The target is a Roadblock/LAMTOR2 domain-containing protein from Actinomycetota, possibly just one domain of it. The site spans a short turn between two strands, a helix face beside it and a few neighboring segments.

Target sequence: MKQEVEAAFAEMLDISTDIDKAVLFGPAEVLASNMAEDARATAIAQAGELIRLGEARAAEMGAQPFSQLVVETPGGYVFLAREVISDGMAILATGKKGSRVGLVLYDLRTCMRDAREATNPKTPDDQETGEV

Starting antibody Fv: VH: QVQLVQSGAEVKKPGSSVKVSCKASGGTFSTSAIHWVRQAPGQGLEWMGIINPYFGSTYYNQRFKGRVTITADESTSTAYMELSSLRSEDTAVYYCARDLEGAEIGSGRLVWGQGTLVTVSS VL: DIVMTQTPLSLSVTPGQPASISCRSSQSVQLSDGKTLLHWYLQKPGQSPQLLIYEVSNRASGVPDRFSGSGSGTDFTLKISRVEAEDVGVYYCMQSYSAPYTFGQGTKLEIK

In silico complex, binder last:
């Protein structure tokens, strides 16, 4: 189970060459990372602060739920994406200068989807509703 | 130095609900996960679930399947655990615990509240 | 769920003598970076649990060096080189590798 989640994360890093460092985490645990322990503890705390602020702004705009953000700096990018369910995963990642923002975000969401499927294959309702 | 102070003991009837509070003082409440663990008399420890205020997410042990709800109020630095449809076997001391300051989630390094005895009897 | 199995469940020790407690996990609790998320807690009479050892062998702040942890794979051991009266209580191993977190059954240590 966790090996399959780590495999999805490793595939993301292999394919998405704009990503430098990332941490995939859930509500109770770190699921995968290529950061050292102290760096990823800081990253997870920063992700939490960003999620809280994003939720507050989304609520003020009537646009919840908050799901992702990008921070651009002279030295590169910070990306944050999360699943918007009660036990949702999140990824905080750093990107190289010149990162292809849309592609990186797509890769992060693909990683979370694959990780979710690895831990819970086809347990949701299989009814053919709401397919778009 | 973070301290967790829990609400006082409660006596409940079967079928009712209980809501135990856990107030954090010192440290940063909004960036700390809060765990709930219970201990029946003379028994071991049973992890019930977690809330991550900074993620806005929860995870519940399926052994409690829909009977437990964990919430947090950041403005008062207080977490709550509500257990519904109480049975006599729910008689236990209920602990809140938080991650040690500076420790990452999942590190297993917890600081515990004093515990709250909930007695379920008719 | 990961099942944690402790042996013995009860230990009666003469002061100054060593004590040893075993914990076995039903599966690996080691992350891919090599960290093993196996911890030991002590619950003294009338108190909340307190962290004793984290990640197999690291003593928590303030824990005397007569406490040591070791192990690999799924087999772990807590040792007390010289038991003192203040060591009385129930010892629990706990894994935080995968939710739900799970504890061993506990080992009650008493002074003989």
């Amino acid at each position: 189970m966790k090996q399959e989640v780590e495999a999805a994360f490793a595939e993301m890093l292999d394919i998405s060459t704009d990503i430098d460092k990332a941490v995939l985490f859930g509500p109770a645990e770190v699921l995968a990372s290529n950061m050292a322990e102290d760096a990823r503890a800081t990253a997870i705390a920063q992700a939490g602060e960003l999620i809280r602020l994003g939720e507050a702004r989304a609520a003020e705009m009537g646009a919840q739920p908050f799901s992702q953000l990008v921070v651009e700096t002279p030295g590169g990018y910070v990306f944050l994406a999360r699943e918007v369910i009660s036990d949702g995963m999140a990824i905080l990642a750093t990107g190289k200068k010149g990162s292809r923002v849309g592609l990186v975000l797509y890769d992060l969401r693909t990683c979370m989807r694959d990780a979710r499927e690895a831990t819970n294959p086809k347990t949701p309702d299989d009814q053919e509703t709401g397919e778009v | 130095q973070v301290q967790l102070v829990q609400s006082g003991a409660e006596v409940k009837k079967p079928g009712s609900s209980v809501k135990v509070s856990c107030k954090a003082s010192g440290g940063t409440f909004s960036t700390s996960a809060i765990h709930w663990v219970r201990q029946a008399p003379g028994q071991g420890l049973e992890w019930m679930g977690i809330i991550n205020p900074y993620f806005g997410s929860t995870y519940y042990n399926q052994r409690f399947k829909g009977r437990v709800t964990i919430t947090a109020d950041e403005s008062t630095s207080t977490a709550y655990m509500e257990l519904s449809s109480l049975r006599s076997e729910d008689t236990a001391v209920y602990y809140c615990a938080r991650d040690l300051e500076g420790a990452e989630i999942g590190s297993g390094r917890l600081v515990w509240g004093q515990g709250t005895l909930v007695t379920v009897s008719s | 769920d990961i099942v944690m199995t402790q042996t013995p469940l009860s230990l009666s020790v003469t002061p100054g003598q060593p004590a040893s407690i075993s914990c076995r996990s039903s599966q690996s609790v080691q992350l891919s970076d090599g960290k093993t998320l196996l911890h030991w807690y002590l619950q003294k009479p009338g108190q909340s649990p307190q962290l004793l050892i984290y990640e197999v062998s690291n003593r928590a702040s303030g824990v005397p060096d007569r406490f040591s942890g070791s192990g690999s794979g799924t087999d772990f051991t807590l040792k007390i080189s010289r038991v003192e009266a203040e060591d009385v209580g129930v010892y629990y191993c706990m894994q935080s590798y995968s939710a739900p977190y799970t504890f061993g059954q506990g080992t009650k240590l008493e002074i003989k």

All structures and outcomes here are computed rather than measured, and reflect how a structure prediction model judges each variant's interface. Numbering is sequential along each chain. Antibody residues are marked VH or VL, and unmarked residues belong to the target.

At the start, CDR-H2 lies against F25, the P27-A28 turn and the helix around G48. CDR-H3 reaches the turn and R40, while VL meets K2, A28, E29, E37 and R40.

Step 1 changes A to M at position 99 of VL, where the alanine's backbone hydrogen bonds to E29. Predicted binding is much weaker. The model cannot place this variant reliably, so crowding by the longer side chain is only a guess.

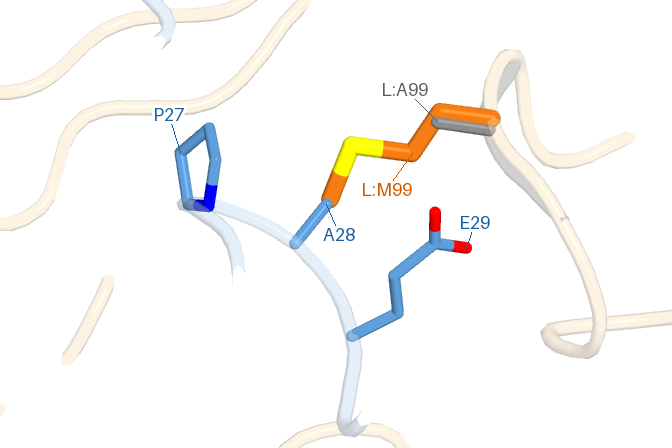
VL A to M at position 99, overlaid on the earlier pose, with the old side chain gray, the new one orange and target residues P27, A28 and E29 blue. These views use one predicted model apiece and draw its polar contacts as dashes; the text goes by what most predictions agree on, which may be fewer bonds.

Step 2 changes L to W at position 31 of VL, a CDR-L1 residue that grazes K2 and V30. Predicted binding is about the same, so leucine stays. Tryptophan rests against K2, V30, A32 and R40 and hydrogen bonds to E6. CDR-H2 contacts also shift, with VH F55 leaving I44 and G48, so gains and losses may cancel.

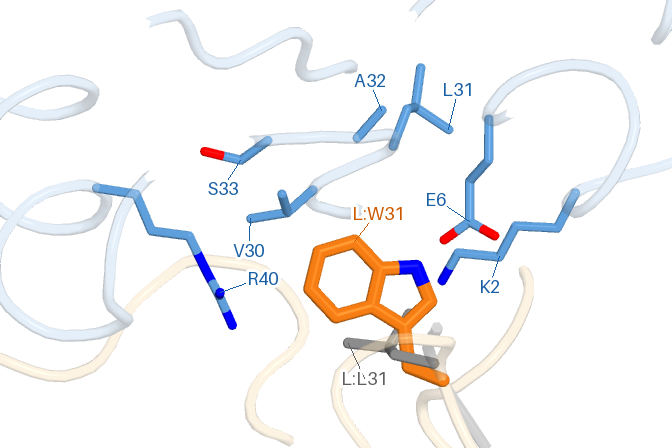
VL L to W at position 31, with K2, E6, V30, A32 and R40.

Step 3 makes two VL changes, L to V at position 31 and Y to R at position 101. The leucine makes only light contact, while the tyrosine hydrogen bonds to the A28 backbone. The pair is expected to hurt badly. No reliable complex emerges, and although losing the tyrosine's hold on the turn is a plausible cause, the changes cannot be separated.

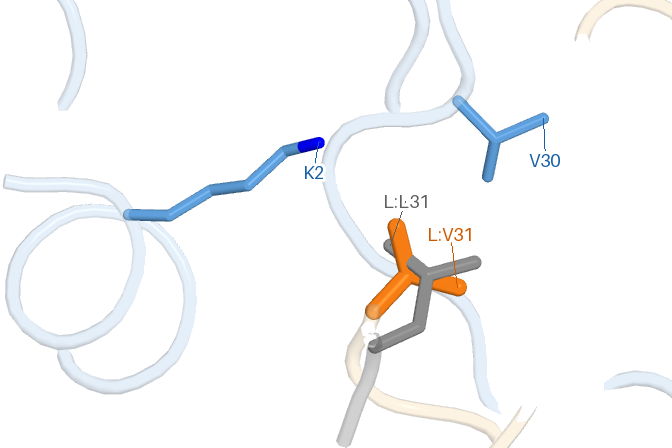
VL L to V at position 31, overlaid on the earlier pose near K2 and V30.

Step 4 changes G to E at position 106 of VH, where CDR-H3 brushes A28 and E29. Predicted binding is far weaker, with no dependable pose. Glutamate may lack room here, and it could bring a negative charge close to E29.

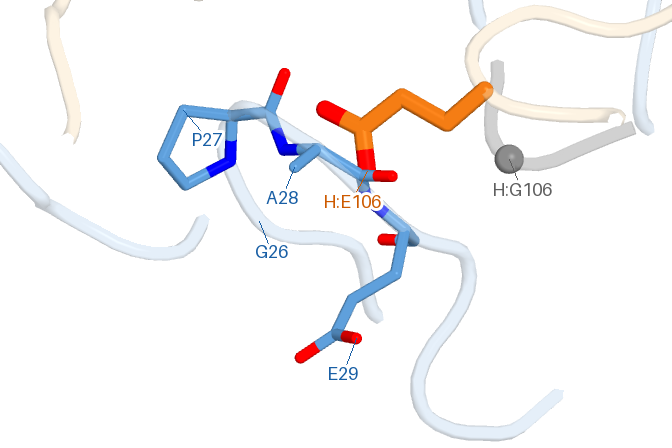
VH G to E at position 106, overlaid on the earlier pose beside G26 through E29.

Step 5 changes G to L at position 56 and S to A at position 57 of VH. The glycine has no consistent contact, and the serine skims P27 and S86. This is expected to help, and the variant becomes the best design so far. Leucine now lies against I51 and E55, and alanine against P27. Added nonpolar contact probably explains the gain, though either change could be responsible.

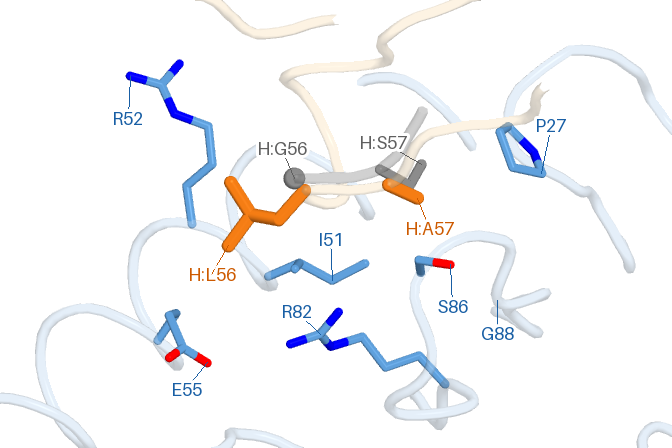
VH G to L at position 56 and S to A at position 57, with P27, I51, E55 and S86.

Step 6 changes T to A at position 58 of VH and D to S at position 33 of VL. The threonine pairs backbone to backbone with S86, and the aspartate forms a salt bridge with R40. Predicted binding is much weaker than for the best design so far. Alanine keeps the backbone bond and adds one to D87, but serine has no lasting contact, and VL K35 stops resting on E37. The lost salt bridge is the likelier cause.

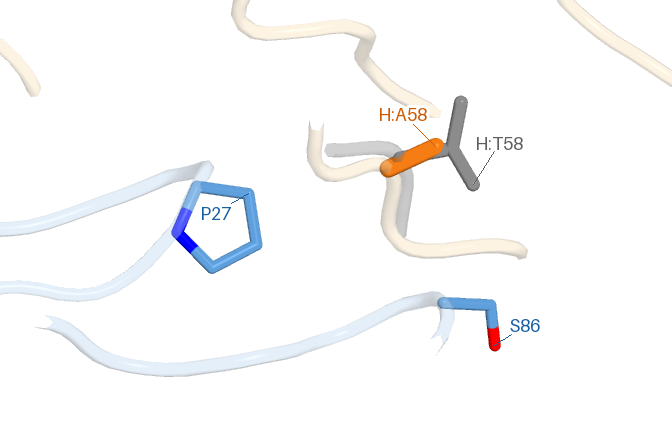
VH T to A at position 58, with P27 and S86.

Step 7 changes Y to W at position 54 of VH and Y to Q at position 97 of VL. The first tyrosine covers A45 and G48, and the second holds K2 through packing and a backbone hydrogen bond. Together they are expected to hurt. Tryptophan meets I44, G48 and R52, and glutamine keeps both K2 interactions, so the contacts offer no clear explanation.

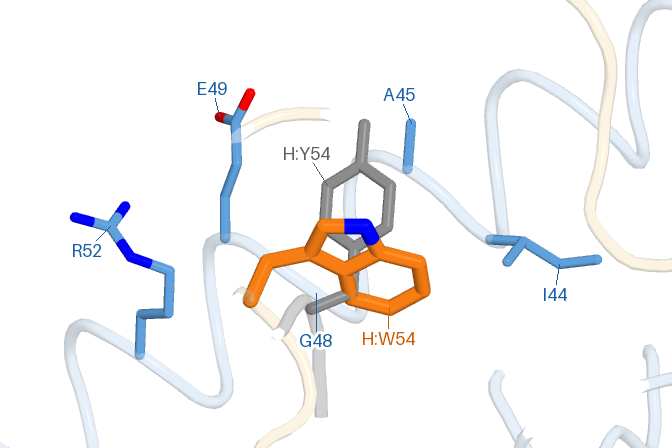
VH Y to W at position 54, with I44, A45, G48 and R52.

Step 8 changes Y to F at position 54 of VH, over A45 and G48, and E to D at position 55 of VL, where glutamate sits near the like-charged E37. Predicted binding is stronger, and both changes are kept. Phenylalanine retains the helix contacts and adds R52, while the shorter aspartate stays clear of the target. Better packing or less repulsion could contribute, although VL D33 now approaches E37.

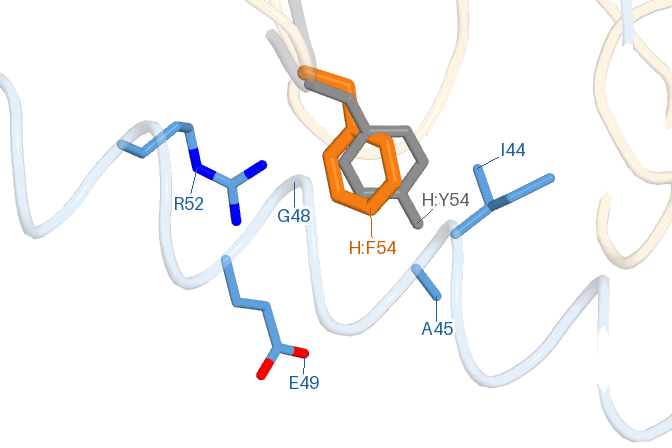
VH Y to F at position 54, with A45, G48, E49 and R52.

Step 9 changes F to V at position 54 and E to I at position 104 of VH. The ring spans A45, G48 and R52, and the glutamate, though near E37, forms a salt bridge with R40. Predicted binding weakens. Valine reaches only G48 and isoleucine only A41, suggesting a cost from reduced helix coverage, the missing charge pair or both.

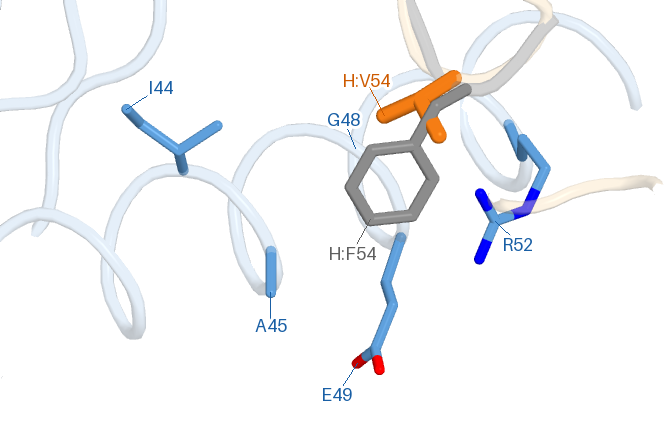
VH F to V at position 54, with A45, G48 and R52.

Step 10 changes Y to L at position 97 of VL, the residue holding K2. No real difference in binding is predicted, and tyrosine stays. Leucine loses the backbone hydrogen bond but still leans on K2, and VL L31 settles against V30. An aromatic ring seems dispensable in this setting.

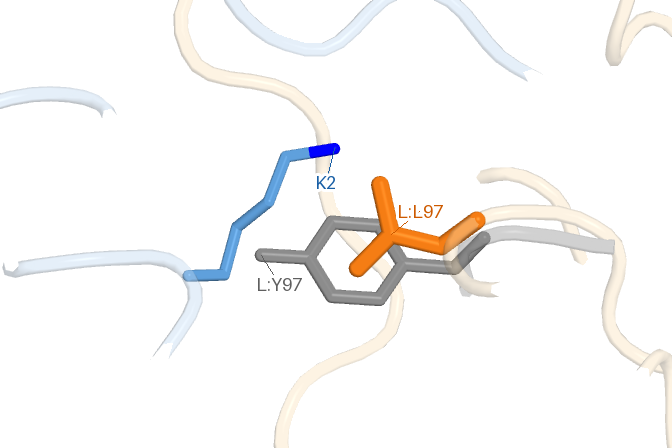
VL Y to L at position 97, with K2.

Step 11 changes I to F at position 105 of VH and L to D at position 31 of VL. The isoleucine currently contacts F25, A28 and E29, while the leucine grazes K2, V30 and R40. The combination is expected to hurt. Phenylalanine trades F25 for P27, aspartate just reaches K2 and E6, and VL Y101 loses its packing against A28. The ring may disturb the fit around the turn, or the new charge may sit poorly near E6.

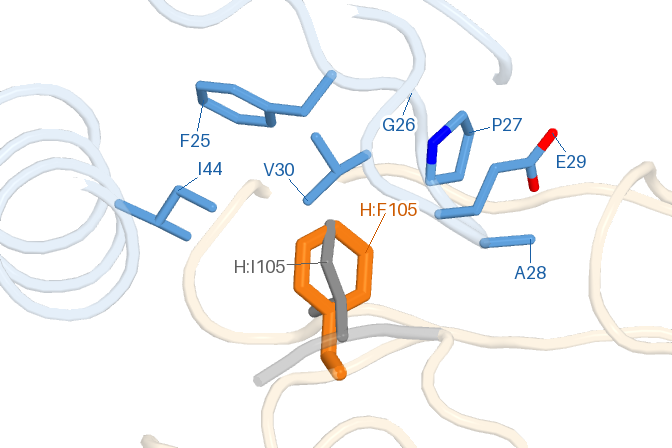
VH I to F at position 105, with F25, P27, A28 and E29.

Step 12 changes P to L at position 53 of VH, where proline makes slight contact with R52. Predicted binding is much stronger, making this the best design so far. The leucine's backbone hydrogen bonds to R52, the backbones of VH F55 and VH L56 bond to R82, and VH E104 gains contact with I44. Since the new bonds all use the main chain, removing proline's constraint probably lets CDR-H2 settle better against the two arginines.

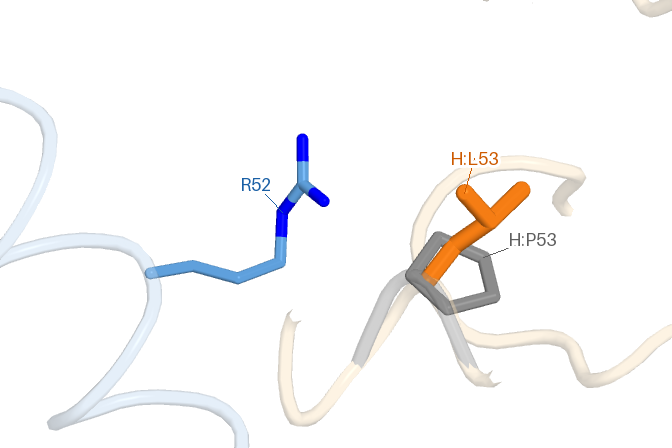
VH P to L at position 53, with R52.

Step 13 changes F to Y at position 55 and I to H at position 105 of VH. The phenylalanine nestles among F25, I44, G48 and I51, and the isoleucine now touches E29 and I44. Predicted binding is weaker. Both replacements add hydrogen bonds to the target backbone, including at G26, but tyrosine leaves I44 and G48, and VH F54 leaves A45 and E49. The polar bonds may not repay the cost of burying polar groups and disturbing the helix contacts.

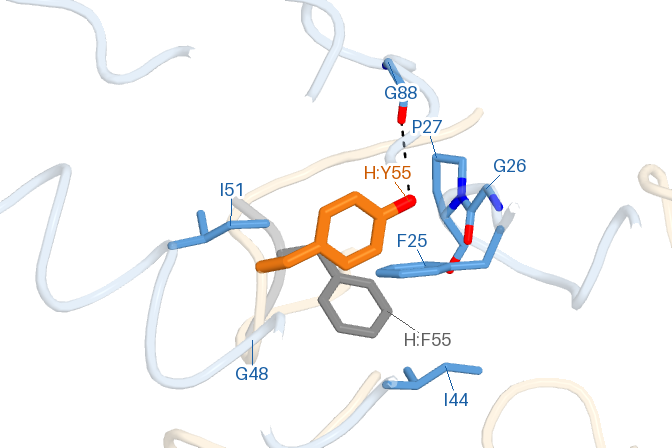
VH F to Y at position 55, with F25, G26, P27, I44, G48, I51 and G88.

Step 14 changes G to N at position 106 of VH and Y to F at position 101 of VL. The glycine just reaches A28, while the tyrosine rests on it and bonds to its backbone. This is expected to hurt a great deal. Asparagine adds bonds to the A28 and V30 backbones, but phenylalanine lacks the hydroxyl for the old bond, and VH W47 and VH I50 each lose a contact with the turn. Either change could be loosening that fit.

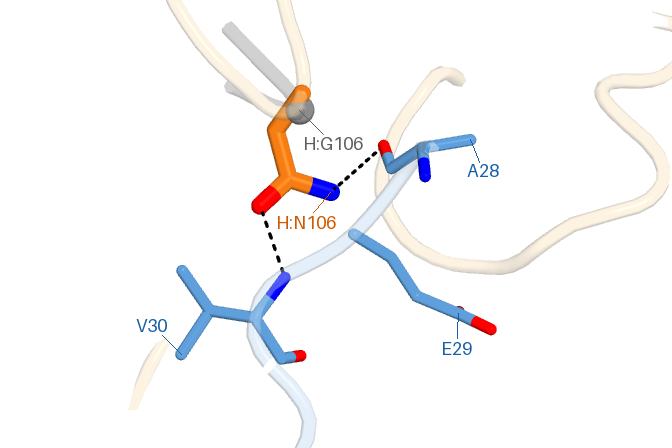
VH G to N at position 106, with A28, E29 and V30.

Step 15 changes I to R at position 105 of VH, against E29 and I44. Predicted binding is far weaker. Arginine finds no stable partner, even with E29 nearby, and both CDR-H2 backbone bonds to R82 disappear. A long, charged side chain seems ill suited to this partly nonpolar spot.

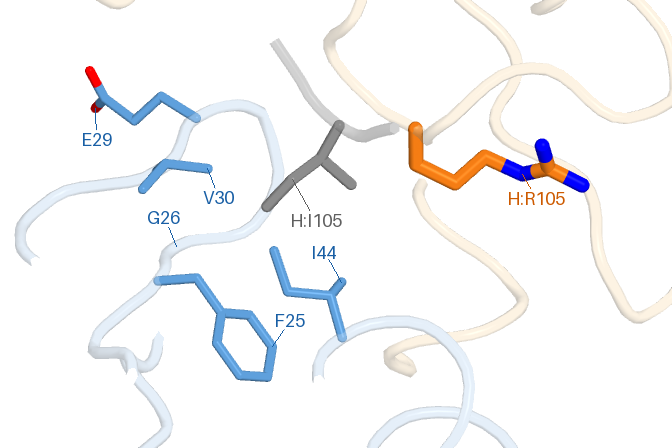
VH I to R at position 105, with F25, E29 and I44.

Step 16 changes N to D at position 52 and I to V at position 105 of VH. The asparagine touches P27 and bonds to its backbone, and the isoleucine meets E29 and I44. The pair is expected to hurt severely, and the model gives no trustworthy pose. Aspartate cannot donate a side-chain hydrogen bond as asparagine does, and valine has less reach, so either might matter.

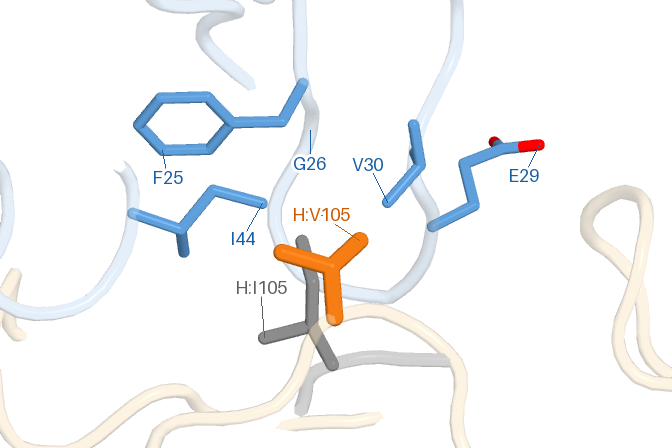
VH I to V at position 105, overlaid on the earlier pose with F25, E29 and I44.

Step 17 combines I to F at position 105 of VH with Y to L at position 97 of VL. The isoleucine contacts E29 and I44, and the tyrosine now bonds to E6 as well as holding K2. Predicted binding is much weaker. Phenylalanine adds F25, P27 and A28, but leucine makes neither hydrogen bond, and VH L56 loses I51. The ring may shift the interface, though the leucine, neutral earlier, could also carry a cost here.

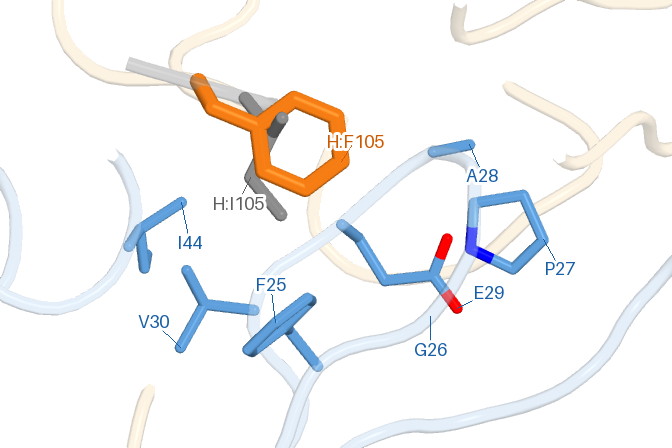
VH I to F at position 105, with F25 through V30 and I44.

The best design overall comes from step 12, with much stronger predicted binding than the start. In VH it carries P to L at position 53, Y to F at 54, G to L at 56 and S to A at 57, and in VL it carries E to D at position 55.

Final design: VH: QVQLVQSGAEVKKPGSSVKVSCKASGGTFSTSAIHWVRQAPGQGLEWMGIINLFFLATYYNQRFKGRVTITADESTSTAYMELSSLRSEDTAVYYCARDLEGAEIGSGRLVWGQGTLVTVSS VL: DIVMTQTPLSLSVTPGQPASISCRSSQSVQLSDGKTLLHWYLQKPGQSPQLLIYDVSNRASGVPDRFSGSGSGTDFTLKISRVEAEDVGVYYCMQSYSAPYTFGQGTKLEIK

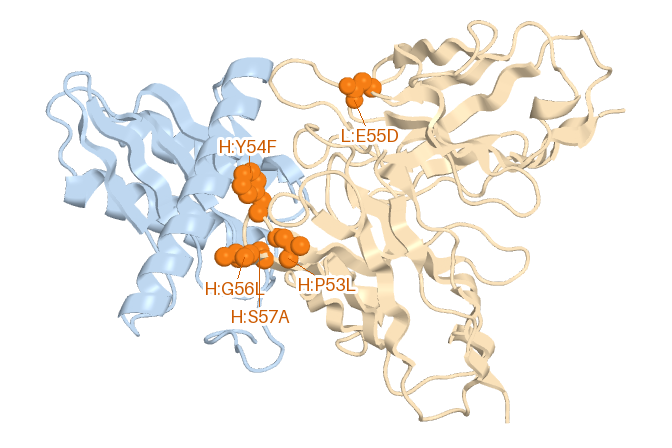
The final complex, with the target pale blue, the antibody pale orange and side chains that differ from the start as orange spheres.

For this target, the predictions favor a largely nonpolar CDR-H2 whose backbone can reach R52, R82 and S86. VH F54, VH F55 and VH L56 cover the helix, and VH A57 sits on P27. Replacing proline with leucine at VH position 53 is the only gain traced to a single change. Around the turn, they favor keeping the hydrogen bond donors VH N52 and VL Y101, the small VH G106 and VL A99, and the aliphatic VH I105. The acidic VH E104 and VL D33 suit R40, though evidence for both the acids and the donors comes from paired changes.

The predictions argue against bulk at VH position 106 or VL position 99, arginine at VH position 105, and trading helix coverage for extra polar bonds. VL positions 31 and 97 each tolerate a different hydrophobic residue when changed alone, without a gain. Judge a change across the whole interface, because new contacts at one residue often come with losses elsewhere.